# Reading an antibody interface, mutation by mutation

The target is PTS sugar transporter subunit IIA from Vibrionaceae.

Target sequence: MVIQISGGRVIATMHEVMVKLQENRATLQAQVDDISILAAAKMLVVSGGSINWSISLETDENVQALSDATGIAAKE

Starting antibody Fv, numbered sequentially along each chain: VH: EVQLVQSGAEVKKPGASVKVSCKASGYTFTSGTIHWVRQAPGQGLEWIGGIRSKTGNAIYRRKFQGRVTMTADTSTSTVYMELSSLRSEDTAVYYCARTEYLRLAYWGQGTLVTVSS VL: DVQVTQSPSSLSASVGDRVTITCRSSQSIDIDYLDFLLSWYLHKPGKAPQLLIYEASNRASGVPDRFSGSGSGTDFTLTISSLQPEDFATYYCMQLYDNVYTFGQGTKVEIK

Here is the predicted structure of the unmutated complex.
């Protein structure tokens, strides 16, 4: 699954999520076990790995798409 | 350094099962996904499936669904692949590999499985 | 499932030759992002496969700069600018799509 966000893409499978931020050529990666999806805030939150990070998913449609692709239920 | 060390060669008869192990070191085992890829004699590489080491959540290529089972043992940092109802066309070298950013960056040494009468 | 076709299936070359191998994915949607999910591998008999190129164009760590990858959409190319003795091997592209890792059939590069 590929999800459009401002300035990049979220690429998700049942095992991993990768965020590509085009302008800065930055790549963020997480295993799905370390993510949380916040429905009200529209955020992908990663904790429990070697680095904590979060990024806006921007829309309810993107929240649902990420939840479906990863099997991780959205919260709030 | 990431290392994947596989169990030794196996000789099996048609109809039997084989279980190949892949012991990981040099990284946090629960932080990755292990995949299995085989190569039959004279053939190309063929992906079998992958397993999330932390949860044991596995995805199998449709061709192998029902004959393959992957399991993970976090206490020994080891993944197993079991292939049942073996046929002669299952003769192959079986590799485990760890994904890193959705690509197969680290590979085990391979395990030859021979299925013969 | 996505099908991945390599061309040629085999080739004969000499040390110093420029070698080009192509890879085409059968995927017809989401093609603008297939390059993020395309990688190239080298495989020699008796050895494990080795990652060469990831995300269509990035060399993996330790891979010599004579290896380069290019392409977008459904069409991708691996180039070896000056073939060395250790480069005689079988080369595979691999497309990840919809949780499935699909290898091309391979391209065997043989000494002439």
């Amino acid at each position: 699954m590929v999800i459009q966000i401002s300035g990049g893409r979220v690429i998700a499978t049942m095992h991993e999520v990768m965020v590509k931020l085009q302008e800065n050529r930055a790549t963020l990666q997480a295993q799905v076990d370390d993510i949380s999806i916040l429905a009200a805030a529209k955020m992908l939150v990663v904790s429990g790995g070697s680095i904590n990070w979060s990024i806006s998913l921007e829309t309810d449609e993107n929240v649902q798409a990420l939840s479906d692709a990863t099997g991780i239920a959205a919260k709030e | 350094e990431v290392q994947l060390v596989q169990s030794g060669a196996e000789v099996k008869k048609p109809g039997a099962s084989v279980k190949v192990s892949c012991k990981a070191s040099g990284y946090t085992f629960t932080s990755g996904t292990i995949h299995w890829v085989r190569q039959a004699p004279g053939q190309g590489l063929e992906w079998i499936g992958g397993i999330r080491s932390k949860t044991g959540n596995a995805i199998y290529r449709r061709k192998f669904q029902g004959r393959v089972t992957m399991t993970a043992d976090t206490s020994t940092s080891t993944v197993y692949m079991e292939l049942s109802s073996l046929r002669s066309e299952d003769t192959a070298v079986y590799y485990c590999a760890r994904t890193e950013y959705l690509r197969l960056a680290y590979w085990g040494q391979g395990t030859l499985v021979t299925v013969s009468s | 499932d996505v099908q991945v076709t390599q061309s040629p299936s085999s080739l004969s070359a000499s040390v110093g030759d420029r070698v080009t191998i192509t890879c085409r994915s059968s995927q017809s949607i989401d093609i603008d992002y297939l390059d993020f999910l395309l990688s190239w591998y080298l495989h020699k008999p008796g050895k494990a496969p080795q990652l060469l190129i990831y995300e269509a164009s990035n060399r993996a760590s330790g891979v010599p700069d004579r290896f380069s990858g290019s392409g977008s959409g459904t069409d991708f190319t691996l180039t070896i600018s000056s073939l060395q003795p250790e480069d005689f091997a079988t080369y595979y592209c691999m497309q990840l799509y919809d949780n499935v890792y699909t290898f091309g059939q391979g391209t065997k590069v043989e000494i002439k």

All structures and binding outcomes here are computed predictions, with no affinity measurements behind them.

## The CDR3 loops and their neighbours

What happens with heavy-chain Thr99→His, in CDR-H3? The design is expected to be a weaker binder than the starting antibody, which remains the baseline. Threonine hydrogen-bonds to target Glu16, whereas histidine gives up that bond and rests against target His15. Other contacts go too, including the salt bridge from heavy-chain Lys54 to target Asp34, suggesting that the larger ring shifts the fit.

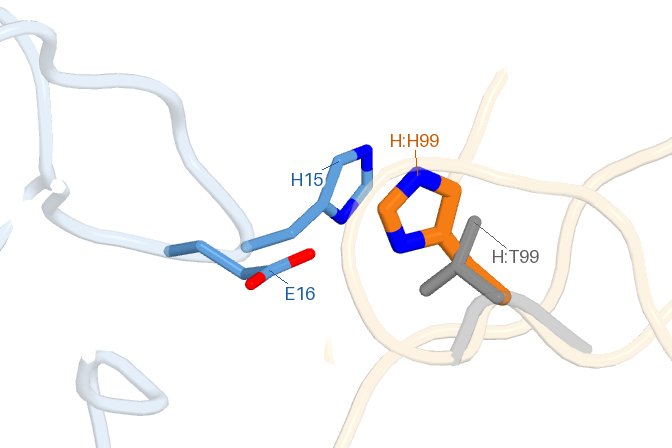
Heavy-chain Thr99→His, with the old binder laid onto the new pose, the old side chain gray, the new one orange, and target His15 and Glu16 blue. In every panel, a dashed line is a polar contact in that particular model; the text follows the consensus of the predictions, so the two can differ.

What about heavy-chain Asn57→Leu together with light-chain Phe36→Asp? A stronger binder is expected, and both mutations enter the baseline. Light-chain Phe36 lies against target Ile11 and Lys20. Aspartate keeps those contacts and adds salt bridges to target Arg9 and Lys20, while heavy-chain position 57 only grazes the target before and after. Matching a basic patch with a negative charge is the likely benefit, although this pair cannot separate the two effects.

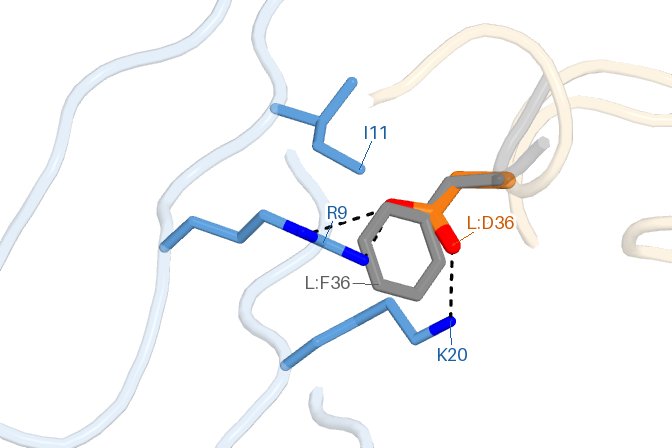
Light-chain Phe36→Asp beside target Arg9, Ile11 and Lys20.

How does heavy-chain Arg103→Tyr fare? It is expected to make a weaker binder, so arginine stays. Neither side chain keeps a steady contact with the target, and the contacts leave this result unexplained.

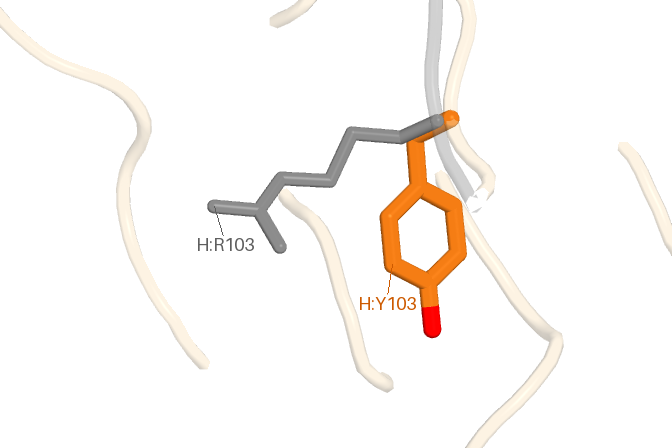
Heavy-chain Arg103→Tyr, with no target residue near enough to draw.

What does light-chain Asn99→Phe do in CDR-L3? The prediction is a weaker binder, and the baseline holds. Asparagine touches target Met14 and hydrogen-bonds to its backbone. Phenylalanine's side chain cannot make that bond and settles against target Thr13 and Ala69 instead. Heavy-chain Thr33 also loses its bond to target Gln31. The new packing apparently fails to repay the lost polar contacts.

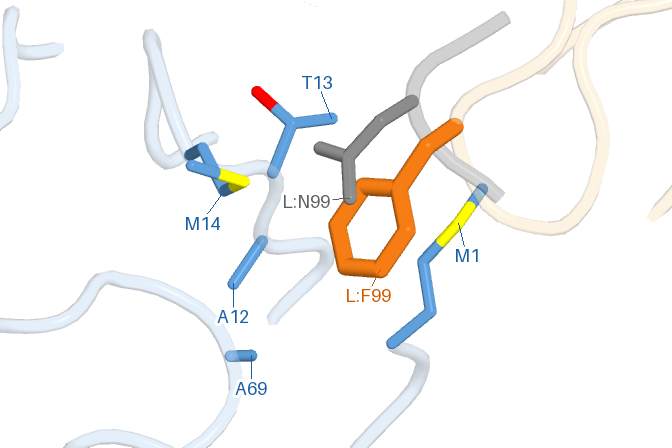
Light-chain Asn99→Phe near target Thr13, Met14 and Ala69.

Back in CDR-H3, what follows from heavy-chain Leu102→Tyr? Expected binding is about the same, and leucine is retained. Leucine sits against target Ile11, Glu16 and Met18. Tyrosine covers these too, reaches target Thr13 and hydrogen-bonds to the target backbone. Meanwhile, heavy-chain Arg52 loses contact with target Met14, His15 and Val32, so gains and losses may cancel.

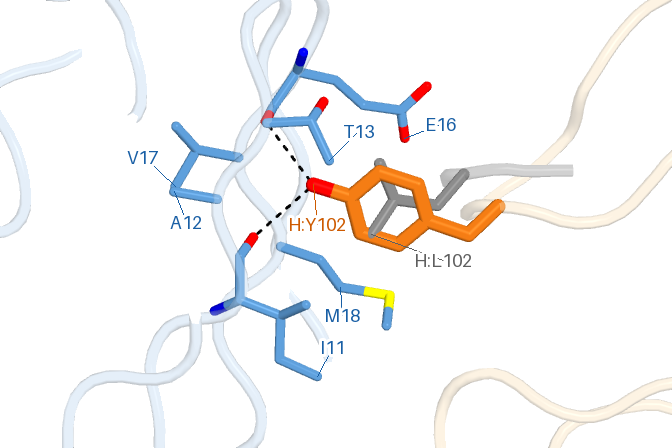
Heavy-chain Leu102→Tyr among target Ile11, Thr13, Glu16 and Met18.

And if heavy-chain Leu102→Lys is combined with heavy-chain Ile59→His? This design is expected to be a far weaker binder, and neither mutation is kept. In the baseline, Ile59 leans on target Met14 and His15, and Leu102 on target Ile11, Glu16 and Met18. The variant cannot be placed reliably on the target, so its contacts are unknown. Making both hydrophobic side chains polar plausibly costs packing, but neither mutation can be blamed alone.

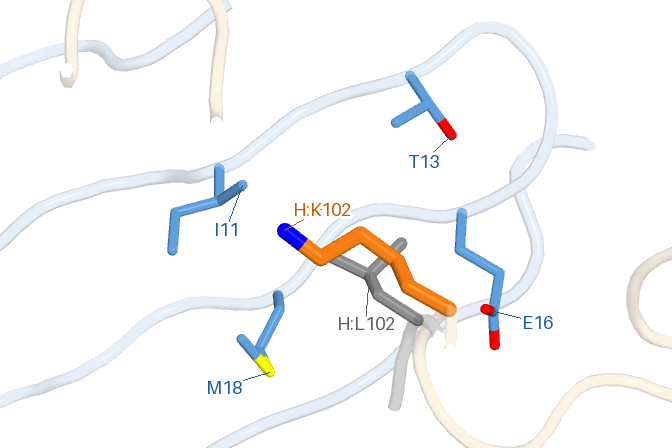
Heavy-chain Leu102→Lys, with the variant laid onto the earlier design's pose, near target Ile11, Glu16 and Met18.

## CDR-H1 and CDR-H2

What comes of heavy-chain Gly32→Ser? The design is expected to be a stronger binder and becomes the baseline. Glycine scarcely reaches target Gln31, while serine hydrogen-bonds to it through its own backbone. Heavy-chain Thr55 also gains hydrogen bonds and packing with target Asp33. Serine is less flexible than glycine, so it may help by settling the loop in a useful shape.

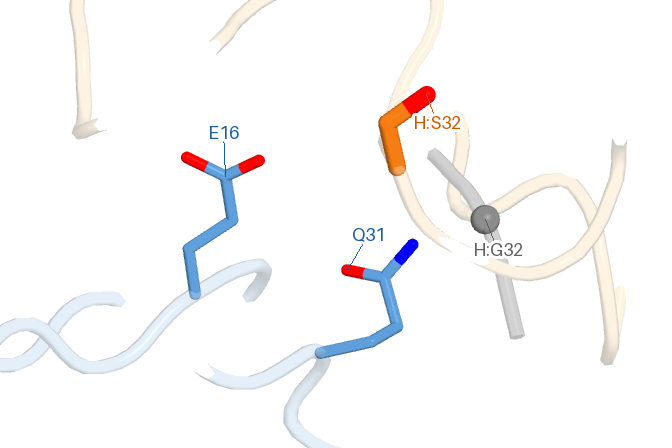
Heavy-chain Gly32→Ser with target Glu16 and Gln31.

Where do heavy-chain Ser32→Ala and Arg52→Tyr lead together? They give what is expected to be a weaker binder, and both are set aside. Alanine loses the backbone bond to target Gln31. Tyrosine still lies against target His15 and Asp33, but lacks arginine's salt bridge to Asp33 and its bond to the backbone of target Met14. Heavy-chain Lys54 picks up a salt bridge to target Asp33, which seems insufficient to cover the combined losses.

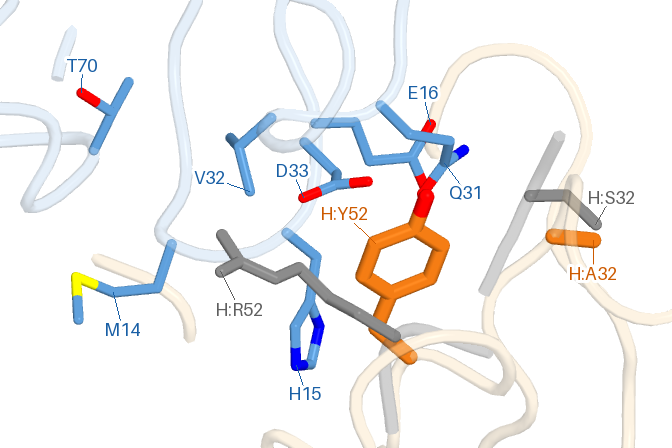
Heavy-chain Arg52→Tyr and Ser32→Ala around target Met14, His15, Gln31 and Asp33.

How does heavy-chain Leu57→Val compare? It is expected to yield a stronger binder, and valine is carried forward. Leucine brushes target Met14 and His15, and valine only His15, so direct contact explains little. Elsewhere, heavy-chain Thr33 gains a hydrogen bond to target Glu16 and heavy-chain Arg52 meets target Gln31, while heavy-chain Thr55 and Leu102 lose backbone bonds. The smaller side chain may let the loops seat differently.

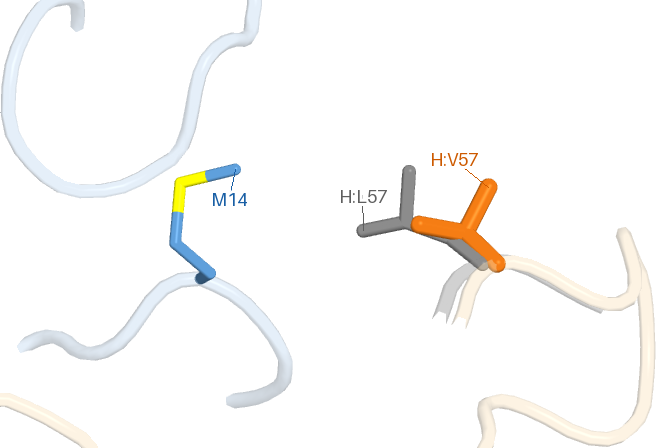
Heavy-chain Leu57→Val next to target Met14.

## Around the target's strands

What is the effect of heavy-chain Tyr101→Pro? A weaker binder is expected, so tyrosine remains. It spans target Met18, Thr27, Leu28 and Gln29, and its backbone hydrogen-bonds to Gln29. Proline touches only Met18 and Gln29 and loses that bond. Its small ring and constrained backbone probably suit this stretch of strand less well.

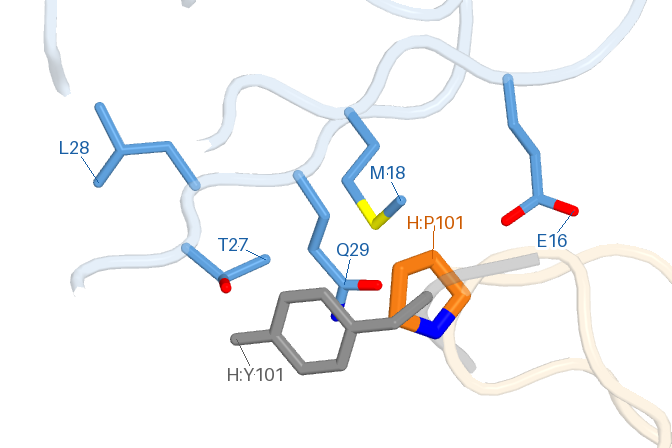
Heavy-chain Tyr101→Pro facing target Met18, Thr27, Leu28 and Gln29.

What if heavy-chain Ser53→Ala accompanies light-chain Glu55→Asp? The pair is expected to make a weaker binder and is not adopted. Alanine loses serine's glancing contact with target Gln31. Aspartate preserves the salt bridge to target Lys20, but that lysine now lies near the positive charge of heavy-chain Arg103. This repulsion could contribute, as could the hydrogen bonds lost by heavy-chain Ser31 and Ser32.

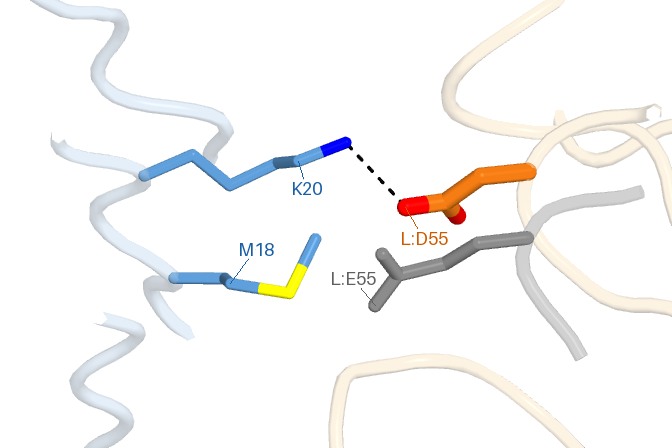
Light-chain Glu55→Asp with target Met18 and Lys20.

How about heavy-chain Thr33→Ser with light-chain Ile29→Asn? The expectation is a weaker binder, leaving the baseline unchanged. Serine stays against target His15 but, despite keeping a hydroxyl, loses the bond to target Glu16. Threonine's methyl group may help aim that hydroxyl. Light-chain position 29 has no lasting target contact in either form, though an effect on its loop cannot be excluded.

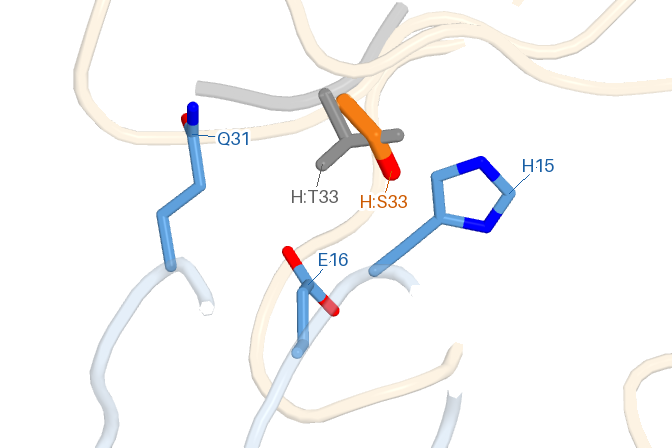
Heavy-chain Thr33→Ser near target His15, Glu16 and Gln31.

What do heavy-chain Tyr101→Leu and light-chain Tyr33→Asp produce? This design is expected to be a weaker binder, and both tyrosines stay. Leucine preserves most of its position's contacts, including the backbone bond to target Gln29, but misses target Leu28. Light-chain Tyr33 lies on target Val2 and Arg9 and hydrogen-bonds to target Gln4, whereas aspartate retains only Val2 and forms no salt bridge with Arg9. Lost reach at either position could be responsible.

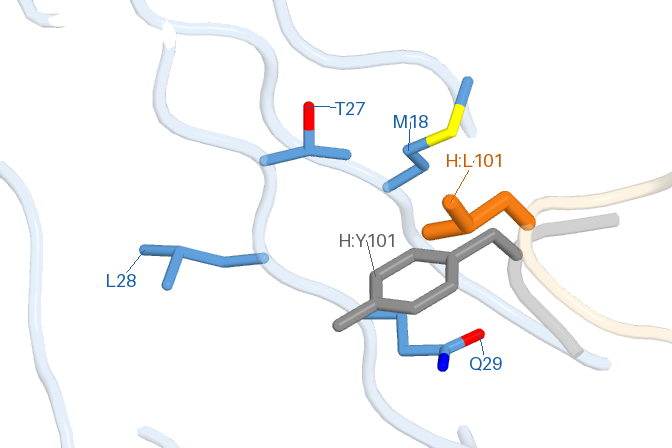
Heavy-chain Tyr101→Leu beside target Met18, Thr27, Leu28 and Gln29.

Where does heavy-chain Ser53→Leu land? Its expected binding is roughly level with the baseline, which keeps serine. The faint contact with target Gln31 disappears, and heavy-chain Thr33 takes over hydrogen bonding to Gln31 from heavy-chain Ser32. The serine side chain at position 53 therefore seems to contribute little directly.

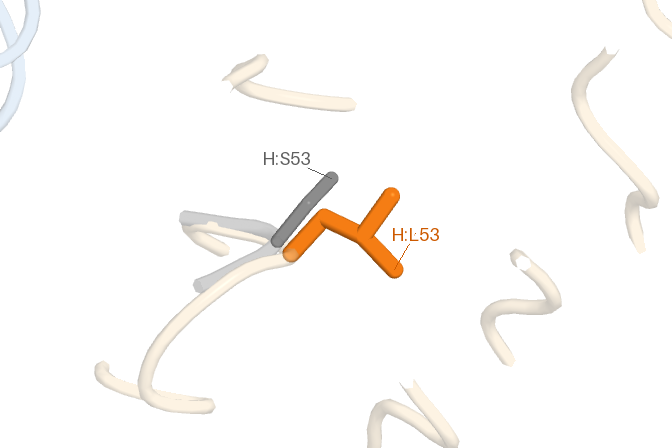
Heavy-chain Ser53→Leu, with no target residue within drawing distance.

What does light-chain Leu37→Phe bring? A weaker binder is expected, so leucine stays. Both side chains touch target Ile11, and phenylalanine also reaches target Val2. However, heavy-chain Leu102 loses its contact with target Met18, suggesting that the added bulk disturbs neighbouring packing.

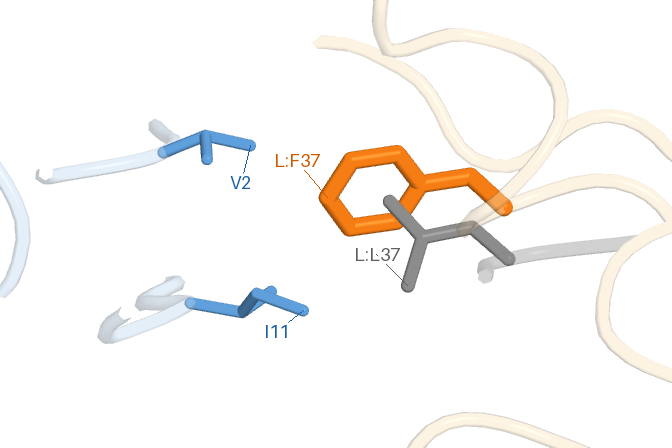
Light-chain Leu37→Phe with target Val2 and Ile11.

## The whole interface

The best design of the series carries heavy-chain Gly32→Ser and Asn57→Val with light-chain Phe36→Asp. It is expected to be a far stronger binder than the start, with moderate confidence in its modelled interface.

Its sequence: VH: EVQLVQSGAEVKKPGASVKVSCKASGYTFTSSTIHWVRQAPGQGLEWIGGIRSKTGVAIYRRKFQGRVTMTADTSTSTVYMELSSLRSEDTAVYYCARTEYLRLAYWGQGTLVTVSS VL: DVQVTQSPSSLSASVGDRVTITCRSSQSIDIDYLDDLLSWYLHKPGKAPQLLIYEASNRASGVPDRFSGSGSGTDFTLTISSLQPEDFATYYCMQLYDNVYTFGQGTKVEIK

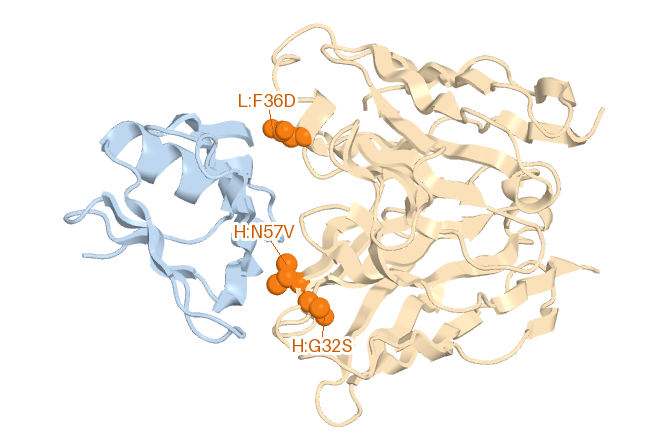
The whole final complex, with the target pale blue, the binder pale orange and the side chains that differ from the start as orange spheres.

So what does this target want? The predictions favor complementary charges: light-chain Asp36 and Glu55 at the target's Arg9 and Lys20 patch, and heavy-chain Arg52 and Lys54 at target Asp33 and Asp34. Over the target's strands, they favor broad tyrosines at heavy-chain 101 and light-chain 33, leucine at light-chain 37, and leucine or tyrosine at heavy-chain 102. Heavy-chain Ile59 supplies hydrophobic cover for target Met14 and His15.

Small polar residues complete the modelled fit: heavy-chain Thr33 and Thr99 bond to target Glu16, the backbone of heavy-chain Ser32 to target Gln31, and light-chain Asn99 to the backbone of target Met14. At the margins, valine is favored over leucine at heavy-chain 57, and arginine over tyrosine at heavy-chain 103.

The predictions argue against bulky rings at position 99 of either chain or at light-chain 37, and against proline at heavy-chain 101. On the evidence of paired mutations only, they also discourage replacing heavy-chain Arg52 with tyrosine, shortening the contact tyrosines, or making heavy-chain 59 and 102 polar together.